Mutating a minibinder against a fungal STI1 domain-containing protein

Target sequence: MAVHEAEKDADRCIELDSTFVRGYIRKAAVQLIKREFTEAIDTLKLAQEHDKDGKCSREIQQQLMKAYSAMNPTGNGESQEEVLKRAAQDPEVQRILSDPVMQQILQQMQADPKAAQEHLKNPQVAANIRKLMSAGIIRMA

Starting binder sequence: PSFLKKLLKAAIKSGNLGLAVVLLYFLIKKAEQNGDDPEEIEEFKKLVEKYAKEYEKEYEKEKAKNN

A model of the two together, with the target as the first chain:
Amino acid sequence: MAVHEAEKDADRCIELDSTFVRGYIRKAAVQLIKREFTEAIDTLKLAQEHDKDGKCSREIQQQLMKAYSAMNPTGNGESQEEVLKRAAQDPEVQRILSDPVMQQILQQMQADPKAAQEHLKNPQVAANIRKLMSAGIIRMA
Amino acid sequence: PSFLKKLLKAAIKSGNLGLAVVLLYFLIKKAEQNGDDPEEIEEFKKLVEKYAKEYEKEYEKEKAKNN
């Protein structure tokens, strides 16, 4: 199936039922194939807004990680110390780590990973966690 | 900044050395801005060096396993 036809089908599904989470996921998948990474991230955020029971949470997170990794590749010549030093100077990382709510969430994630799943339902919290991951601060186990 | 130090301890205990090093850089920055005890700042800098080296070794071990 041509990428253009797949995109039209995904858009039609969303028009018929704007709460159909898998319609947004299909659209984002097409956007990733087309290398429209910013657009795919926006589409996946809409998928999260409609995924109220969290049934698609893992798939949405996997596609968001794909999009962010493709958009922000790490440098191959840098040591991990250099990556972390640059991350510590990033104003957005500083903002996230200075937020008392994020500090509590991160502390809870260290002690109880299952509790962290509930916080990922909040789109801003999930976006903050993804920023820390793309900066090289947190790695998936 | 008691929450930052608490989070630092949790990150070290969990083996999340990337987070620990970033938190130490942040604590050093805040301590220098506040004019805190120079001996405490130097201790944080030593911990950065220690954990950054350990983090690099972990990264190299994971990279070697995938080869």

The target was an STI1 domain-containing protein from Fungi incertae sedis, possibly a single domain of it, and the binder had 67 residues in three helices. Helix 2 covered a hydrophobic patch formed by target Leu84, Ala88, Leu97 and Ile137. Helix 1 lay along target Gln103, Gln107 and Gln110, while helix 3 met target Gln80, Glu81 and Arg139.

All structures and binding outcomes here were computed, not measured. Each round mutated the template, meaning the best design so far.

In round 1, with A11M, the binder was predicted to grip the target about as well as before. Binder Ala11 in helix 1 had only grazed target Gln110, and the longer methionine rested against it. Binder Ala10 lost its own contact with that glutamine, so gains and losses may have cancelled. The template was unchanged.

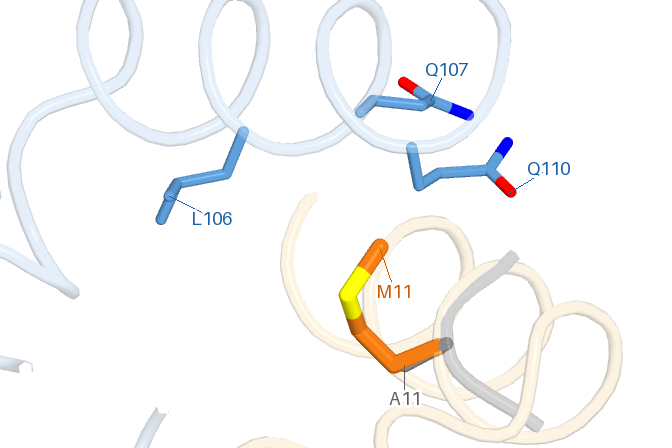
A11M is shown with the old side chain in gray, the new one in orange, and target Leu106, Gln107 and Gln110 in blue. Only one of the repeated predictions is pictured each time, with dashes for its possible hydrogen bonds; the discussion ignores those that don't recur across predictions.

For the round 2 variant, A10Y with A11L, binding was expected to be weaker than the template's. Binder Tyr10 lay against target Gln107 instead of Gln110, which binder Leu11 now contacted. Two larger neighbors may have fitted this polar surface poorly, though neither could be blamed alone. Both were dropped.

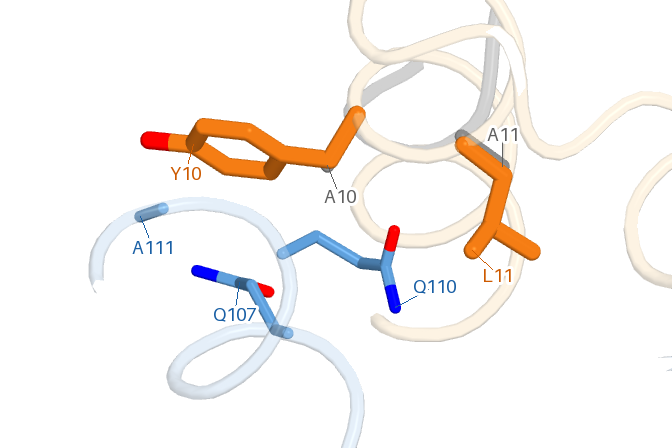
A10Y and A11L are shown beside target Gln107, Gln110 and Ala111.

Round 3 evaluated E56D and E62D in helix 3, and the result was modelled to bind about as tightly as the template. Aspartate keeps glutamate's charge but is one carbon shorter. Binder Asp56 still hydrogen-bonded to the backbone of target Gln80, whereas binder Asp62 gave up the salt bridge to target Arg139, suggesting that the bridge contributed little. Neither mutation was kept.

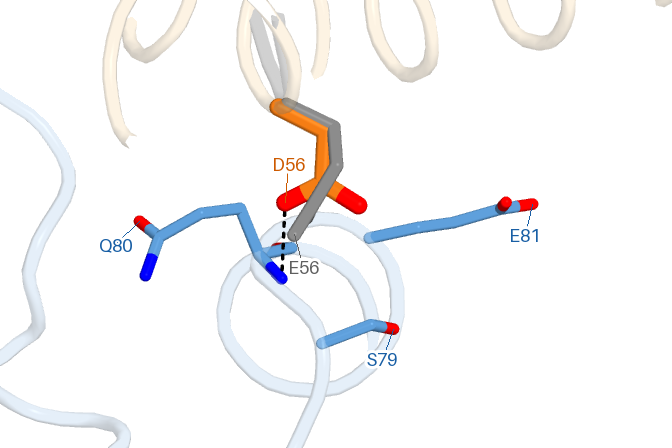
E56D is shown with target Ser79, Gln80 and Glu81.

With G18M and A52K in round 4, the predicted grip was far worse. Binder Gly18 had sat close to target Leu84 and Ile137, and binder Ala52 against target Glu81. The variant could not be placed reliably on the target, leaving no new contacts to interpret. Crowding at either small residue's position was plausible, and the pair was discarded.

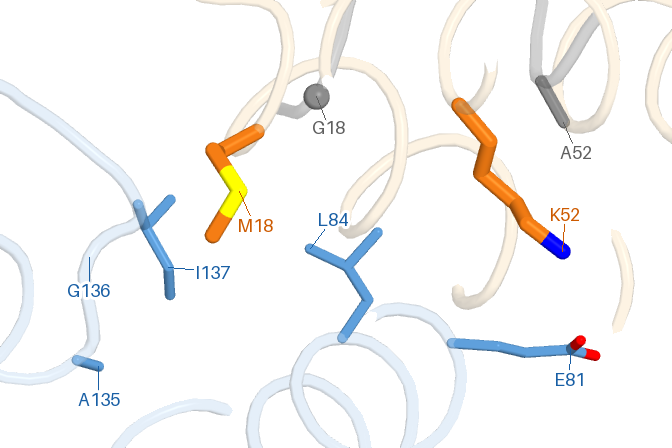
G18M and A52K are shown with target Glu81, Leu84 and Ile137.

For F3G with F26I in round 5, binding was expected to be stronger than the template's. Binder Phe26 in helix 2 had touched target Gln94; isoleucine kept that contact and added target Leu97, which binder Leu19 now reached too. In helix 1, glycine removed a ring that had leaned on target Gln103 and Gln104. Better hydrophobic packing or reduced bulk could have helped, and the pair became part of the new template.

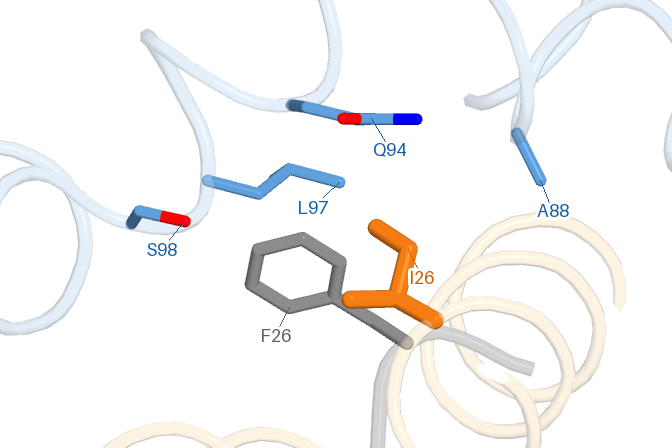
F26I is shown among target Ala88, Gln94, Leu97 and Ser98.

Round 6 tested K30R, giving a binder computed to be about as tight as the template. Binder Lys30 in helix 2 had no lasting target contact, while arginine hydrogen-bonded to target Ser98. Such peripheral bonds compete with water, perhaps explaining the lack of benefit. Lysine stayed.

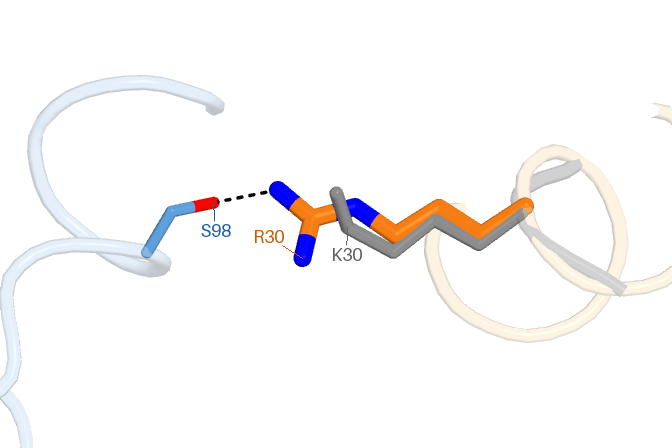
K30R is shown near target Ser98, with the old binder superimposed on the new pose.

With G18S in round 7, the binder was predicted to grip better. Where the glycine in helix 2 had scarcely reached target Leu84 and Ile137, serine nestled against both and hydrogen-bonded to the Ile137 backbone. It apparently filled a small gap while finding a partner for its hydroxyl. G18S was carried forward.

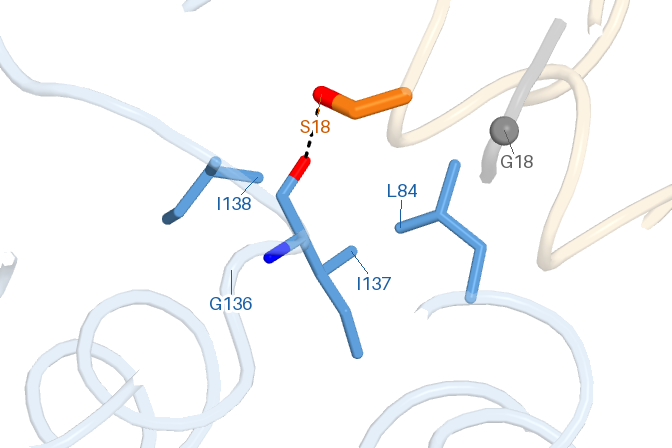
G18S is shown with target Leu84, Gly136, Ile137 and Ile138.

For the S18W variant in round 8, expected binding was far weaker than the template's. Tryptophan lay against target Arg139 and lost serine's packing and hydrogen bond. The space was probably too small for the ring, a reading also consistent with the methionine in round 4. Serine remained.

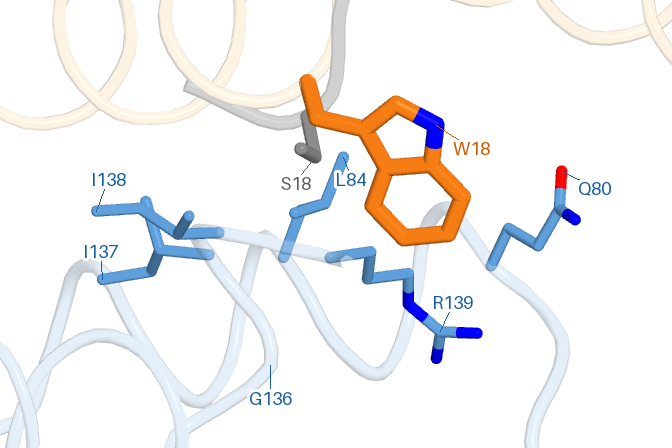
S18W is shown with target Gln80, Leu84, Ile137 and Arg139.

Round 9 examined K29M with Y59Q, and predicted binding was about level with the template's. Binder Lys29 had brushed target Gln94, whereas methionine met target Ala88 and Gln89. Binder Gln59 preserved tyrosine's contact with target Gln80. The mutations may have been individually neutral or offset each other, and neither was adopted.

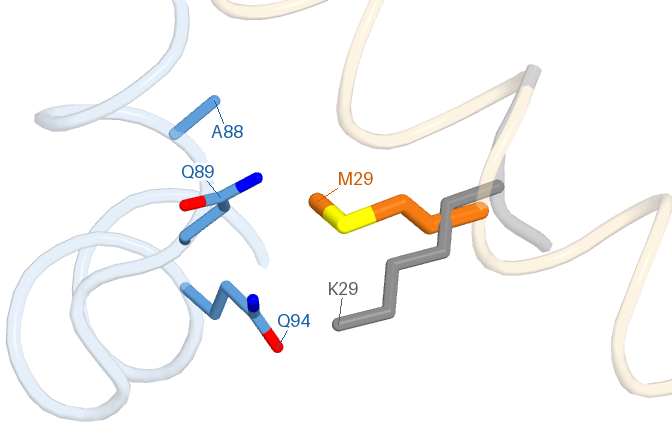
K29M is shown beside target Ala88, Gln89 and Gln94.

With K61R and K63F in round 10, the modelled grip improved. Neither lysine in helix 3 had engaged the target steadily, nor did the new Arg61, but binder Phe63 settled against target Phe37 and Met71. Binder Tyr59 also gained contact with target Met71, binder Glu60 reached target Thr38, and binder Glu56 added a hydrogen bond to the backbone of target Glu81. The new ring may have anchored the helix on a second hydrophobic patch, although it was not tested alone. Both mutations entered the template.

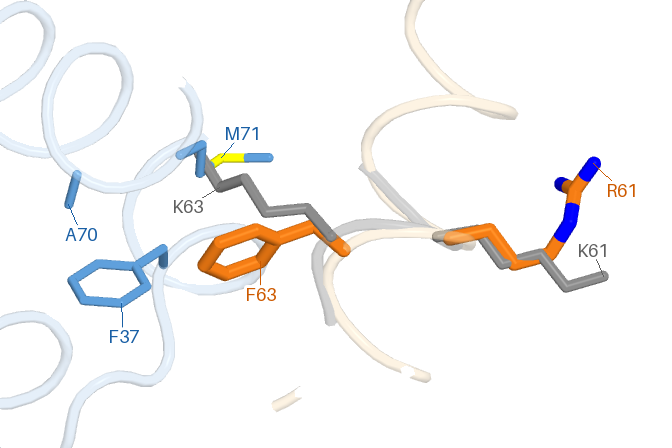
K63F and K61R are shown with target Phe37, Ala70 and Met71, with the old binder superimposed on the new pose.

For Y59T in round 11, binding was expected to be weaker. Binder Tyr59 had spanned target Met71 and Gln80 and hydrogen-bonded to the Met71 backbone; the short threonine only skimmed Gln80. Reach seemed to matter here. The glutamine tolerated in round 9 was longer than threonine, and it was tried before tyrosine packed against Met71. The template kept tyrosine.

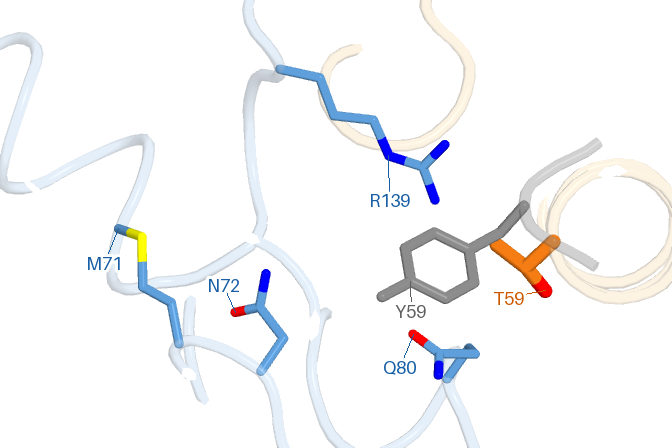
Y59T is shown with target Met71, Asn72, Gln80 and Arg139.

Round 12 evaluated K6E with L23F, producing a looser predicted binder. Binder Lys6 had rested on target Gln107, and glutamate lost that contact. Binder Phe23 touched target Leu97 as leucine had, but the backbone hydrogen bond between binder Leu19 and target Ile137 disappeared. The ring may have nudged helix 2, though the loss in helix 1 could also have mattered. Both were rejected.

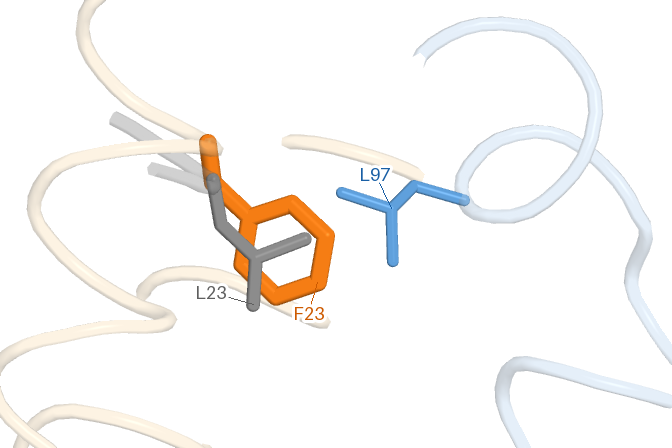
L23F is shown next to target Leu97.

With V22M in round 13, the binder was predicted to hold the target far less well. Binder Val22 had fitted among target Leu84, Ala88 and Ile137. Methionine added target Ala87 and Leu97, yet binder Leu19 again lost its backbone bond and binder Ile26 left target Gln94. Touching more residues need not mean fitting better: the longer chain probably wedged the surfaces apart. Valine was retained.

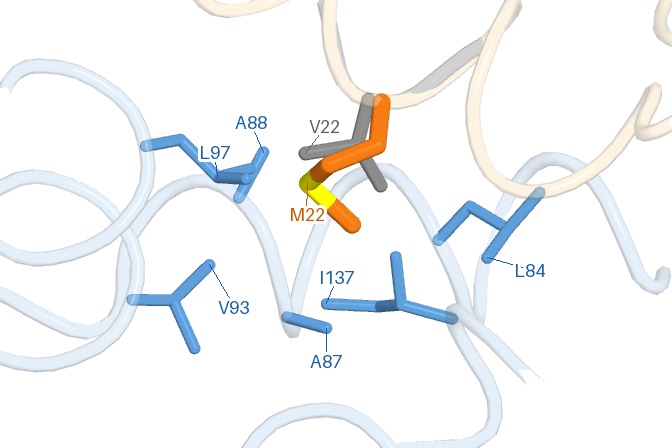
V22M is shown among target Leu84, Ala87, Ala88, Val93, Leu97 and Ile137.

For N16D with F63L in round 14, expected binding fell below the template's. Binder Asn16, in the loop after helix 1, had hydrogen-bonded to target Gln110, and aspartate did not. Binder Leu63 lost the ring's hold on target Phe37 and Met71, hinting that hydrophobicity alone was insufficient there. Either loss could explain the result, and the template stood.

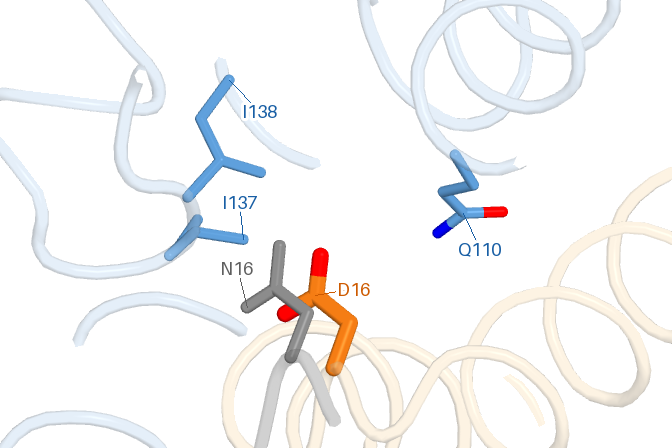
N16D is shown with target Gln110, Ile137 and Ile138.

Round 15 tested G3L with A11H, and the binder was computed to be far looser than the template. Both helix 1 positions had made only glancing contact. Now binder Leu3 touched target Pro100, and binder His11 hydrogen-bonded to target Gln103. These gains did not explain the large decline, and neither mutation was kept.

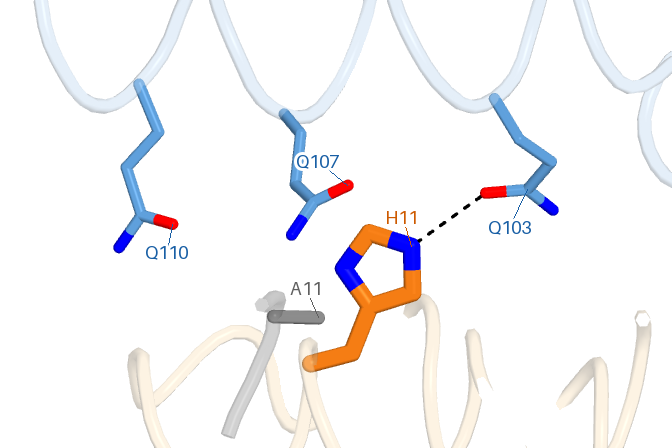
A11H is shown beside target Gln103, Gln107 and Gln110.

With E56D alone in round 16, the predicted grip was far worse. Binder Asp56 kept the hydrogen bonds to the backbones of target Gln80 and Glu81, but lost glutamate's packing against Ser79 and Gln80 and brought its negative charge near that of Glu81. Binder Tyr59 also stopped packing against target Met71. The same mutation had been tolerated alongside E62D in round 3, so the more extensive seating of helix 3 since round 10 may have made side-chain length critical. Glutamate stayed.

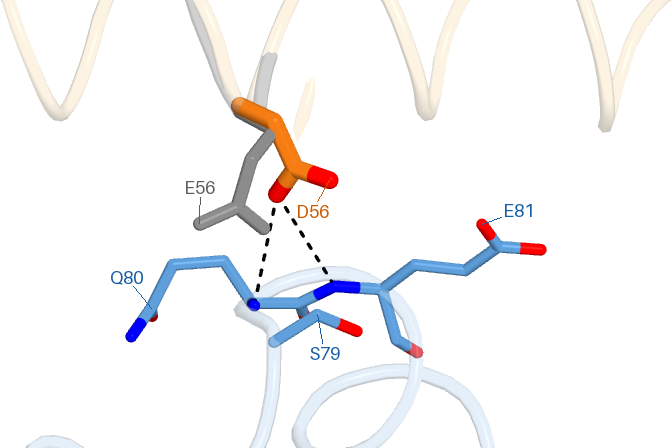
E56D is shown with target Ser79, Gln80 and Glu81, with the old binder superimposed on the new pose.

For L4M with L7I in round 17, binding was expected to be on par with the template's. Binder Met4 kept contact with target Leu97 and added Ser98, while binder Ile7 held target Gln103 and Leu106 but lost Gln107. Helix 1 seemed to accept this conservative hydrophobic pair, which was not carried forward.

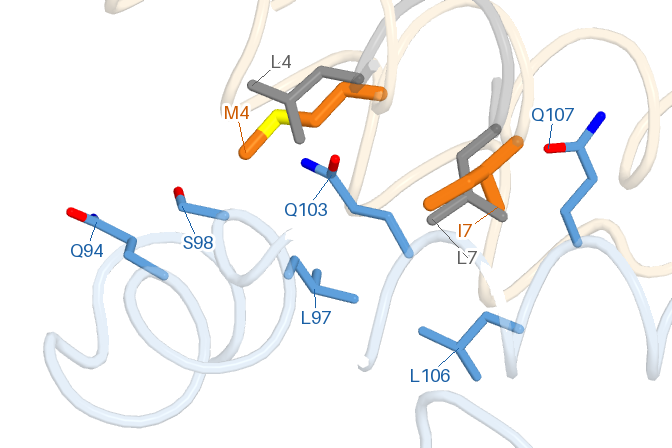
L7I and L4M are shown with target Leu97, Ser98, Gln103, Leu106 and Gln107.

Round 18 examined S14L, and the result was modelled as about equal to the template. At binder position 14 in helix 1, serine and leucine both lay against target Gln110. The extra carbons apparently found no hydrophobic partner, and serine remained.

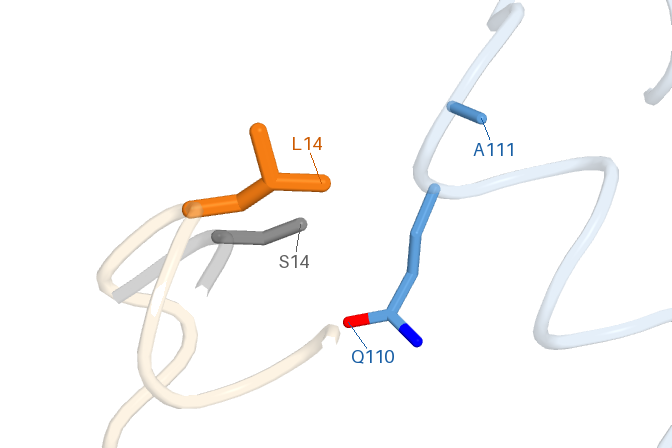
S14L is shown near target Gln110 and Ala111.

With L19S and Y59S in round 19, the binder was predicted to grip far worse. Binder Ser19 kept the backbone bond to target Ile137 and added another hydrogen bond there, but surrendered leucine's packing against target Leu97, Ile137 and Ile138. Binder Ser59 retained contact with target Gln80 and lost Met71. The added bond presumably could not replace so much buried surface, though each mutation's share was unknown. Both were discarded.

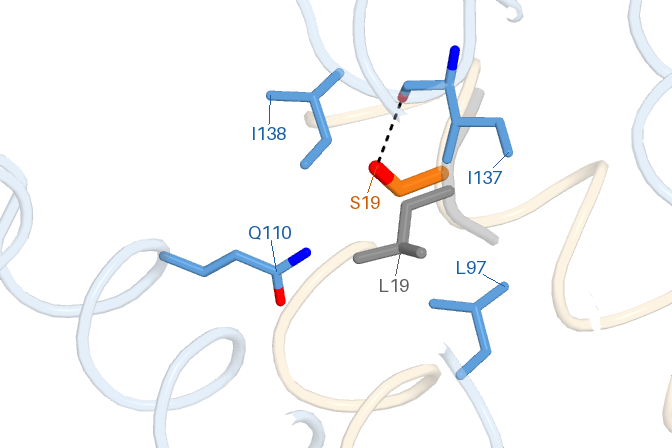
L19S is shown with target Leu97, Gln110, Ile137 and Ile138.

The best design overall was the round 10 template, carrying F3G, G18S, F26I, K61R and K63F. It was predicted to bind far better than the starting binder, and its interface was modelled with confidence.

Final binder sequence: PSGLKKLLKAAIKSGNLSLAVVLLYILIKKAEQNGDDPEEIEEFKKLVEKYAKEYEKEYEREFAKNN

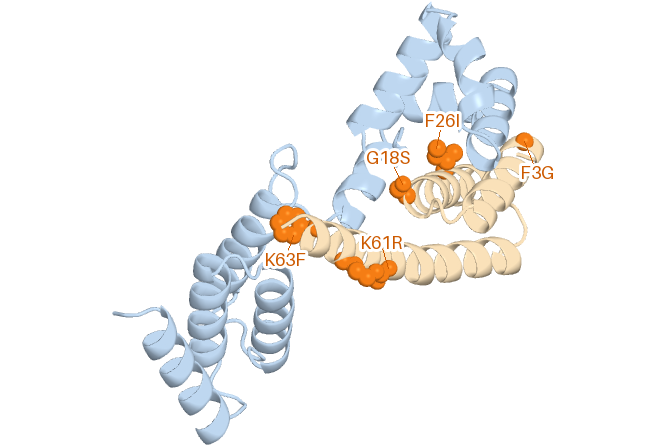
The final complex is shown with the target in pale blue, the binder in pale orange, and side chains that differ from the start as orange spheres.

The predictions favored a closely fitted helix 2 over target Leu84, Ala88, Leu97 and Ile137. On the binder, that meant a small hydrogen-bonding serine at 18, a compact valine at 22, and aliphatic side chains at 19, 23 and 26, with the backbone bond from Leu19 to target Ile137 intact. In helix 3 they favored the full length of glutamate at 56, tyrosine at 59, and phenylalanine at 63 reaching target Phe37 and Met71. Along the target's glutamine-rich helix, the favored binder kept Lys6, a hydrophobic residue at 7, and Asn16.

The predictions argued against extra bulk at binder positions 18 and 22, and against shortening 56 or 59 once helix 3 had reached the second patch. Paired mutations also cast doubt on a small polar residue at 19, a ring at 23, leucine at 63, and enlarging 11 together with 3 or 10. Added contacts at the rim often brought no predicted gain, so the features to preserve were a snug fit on both hydrophobic patches and the hydrogen bonds to the target's backbone beside them.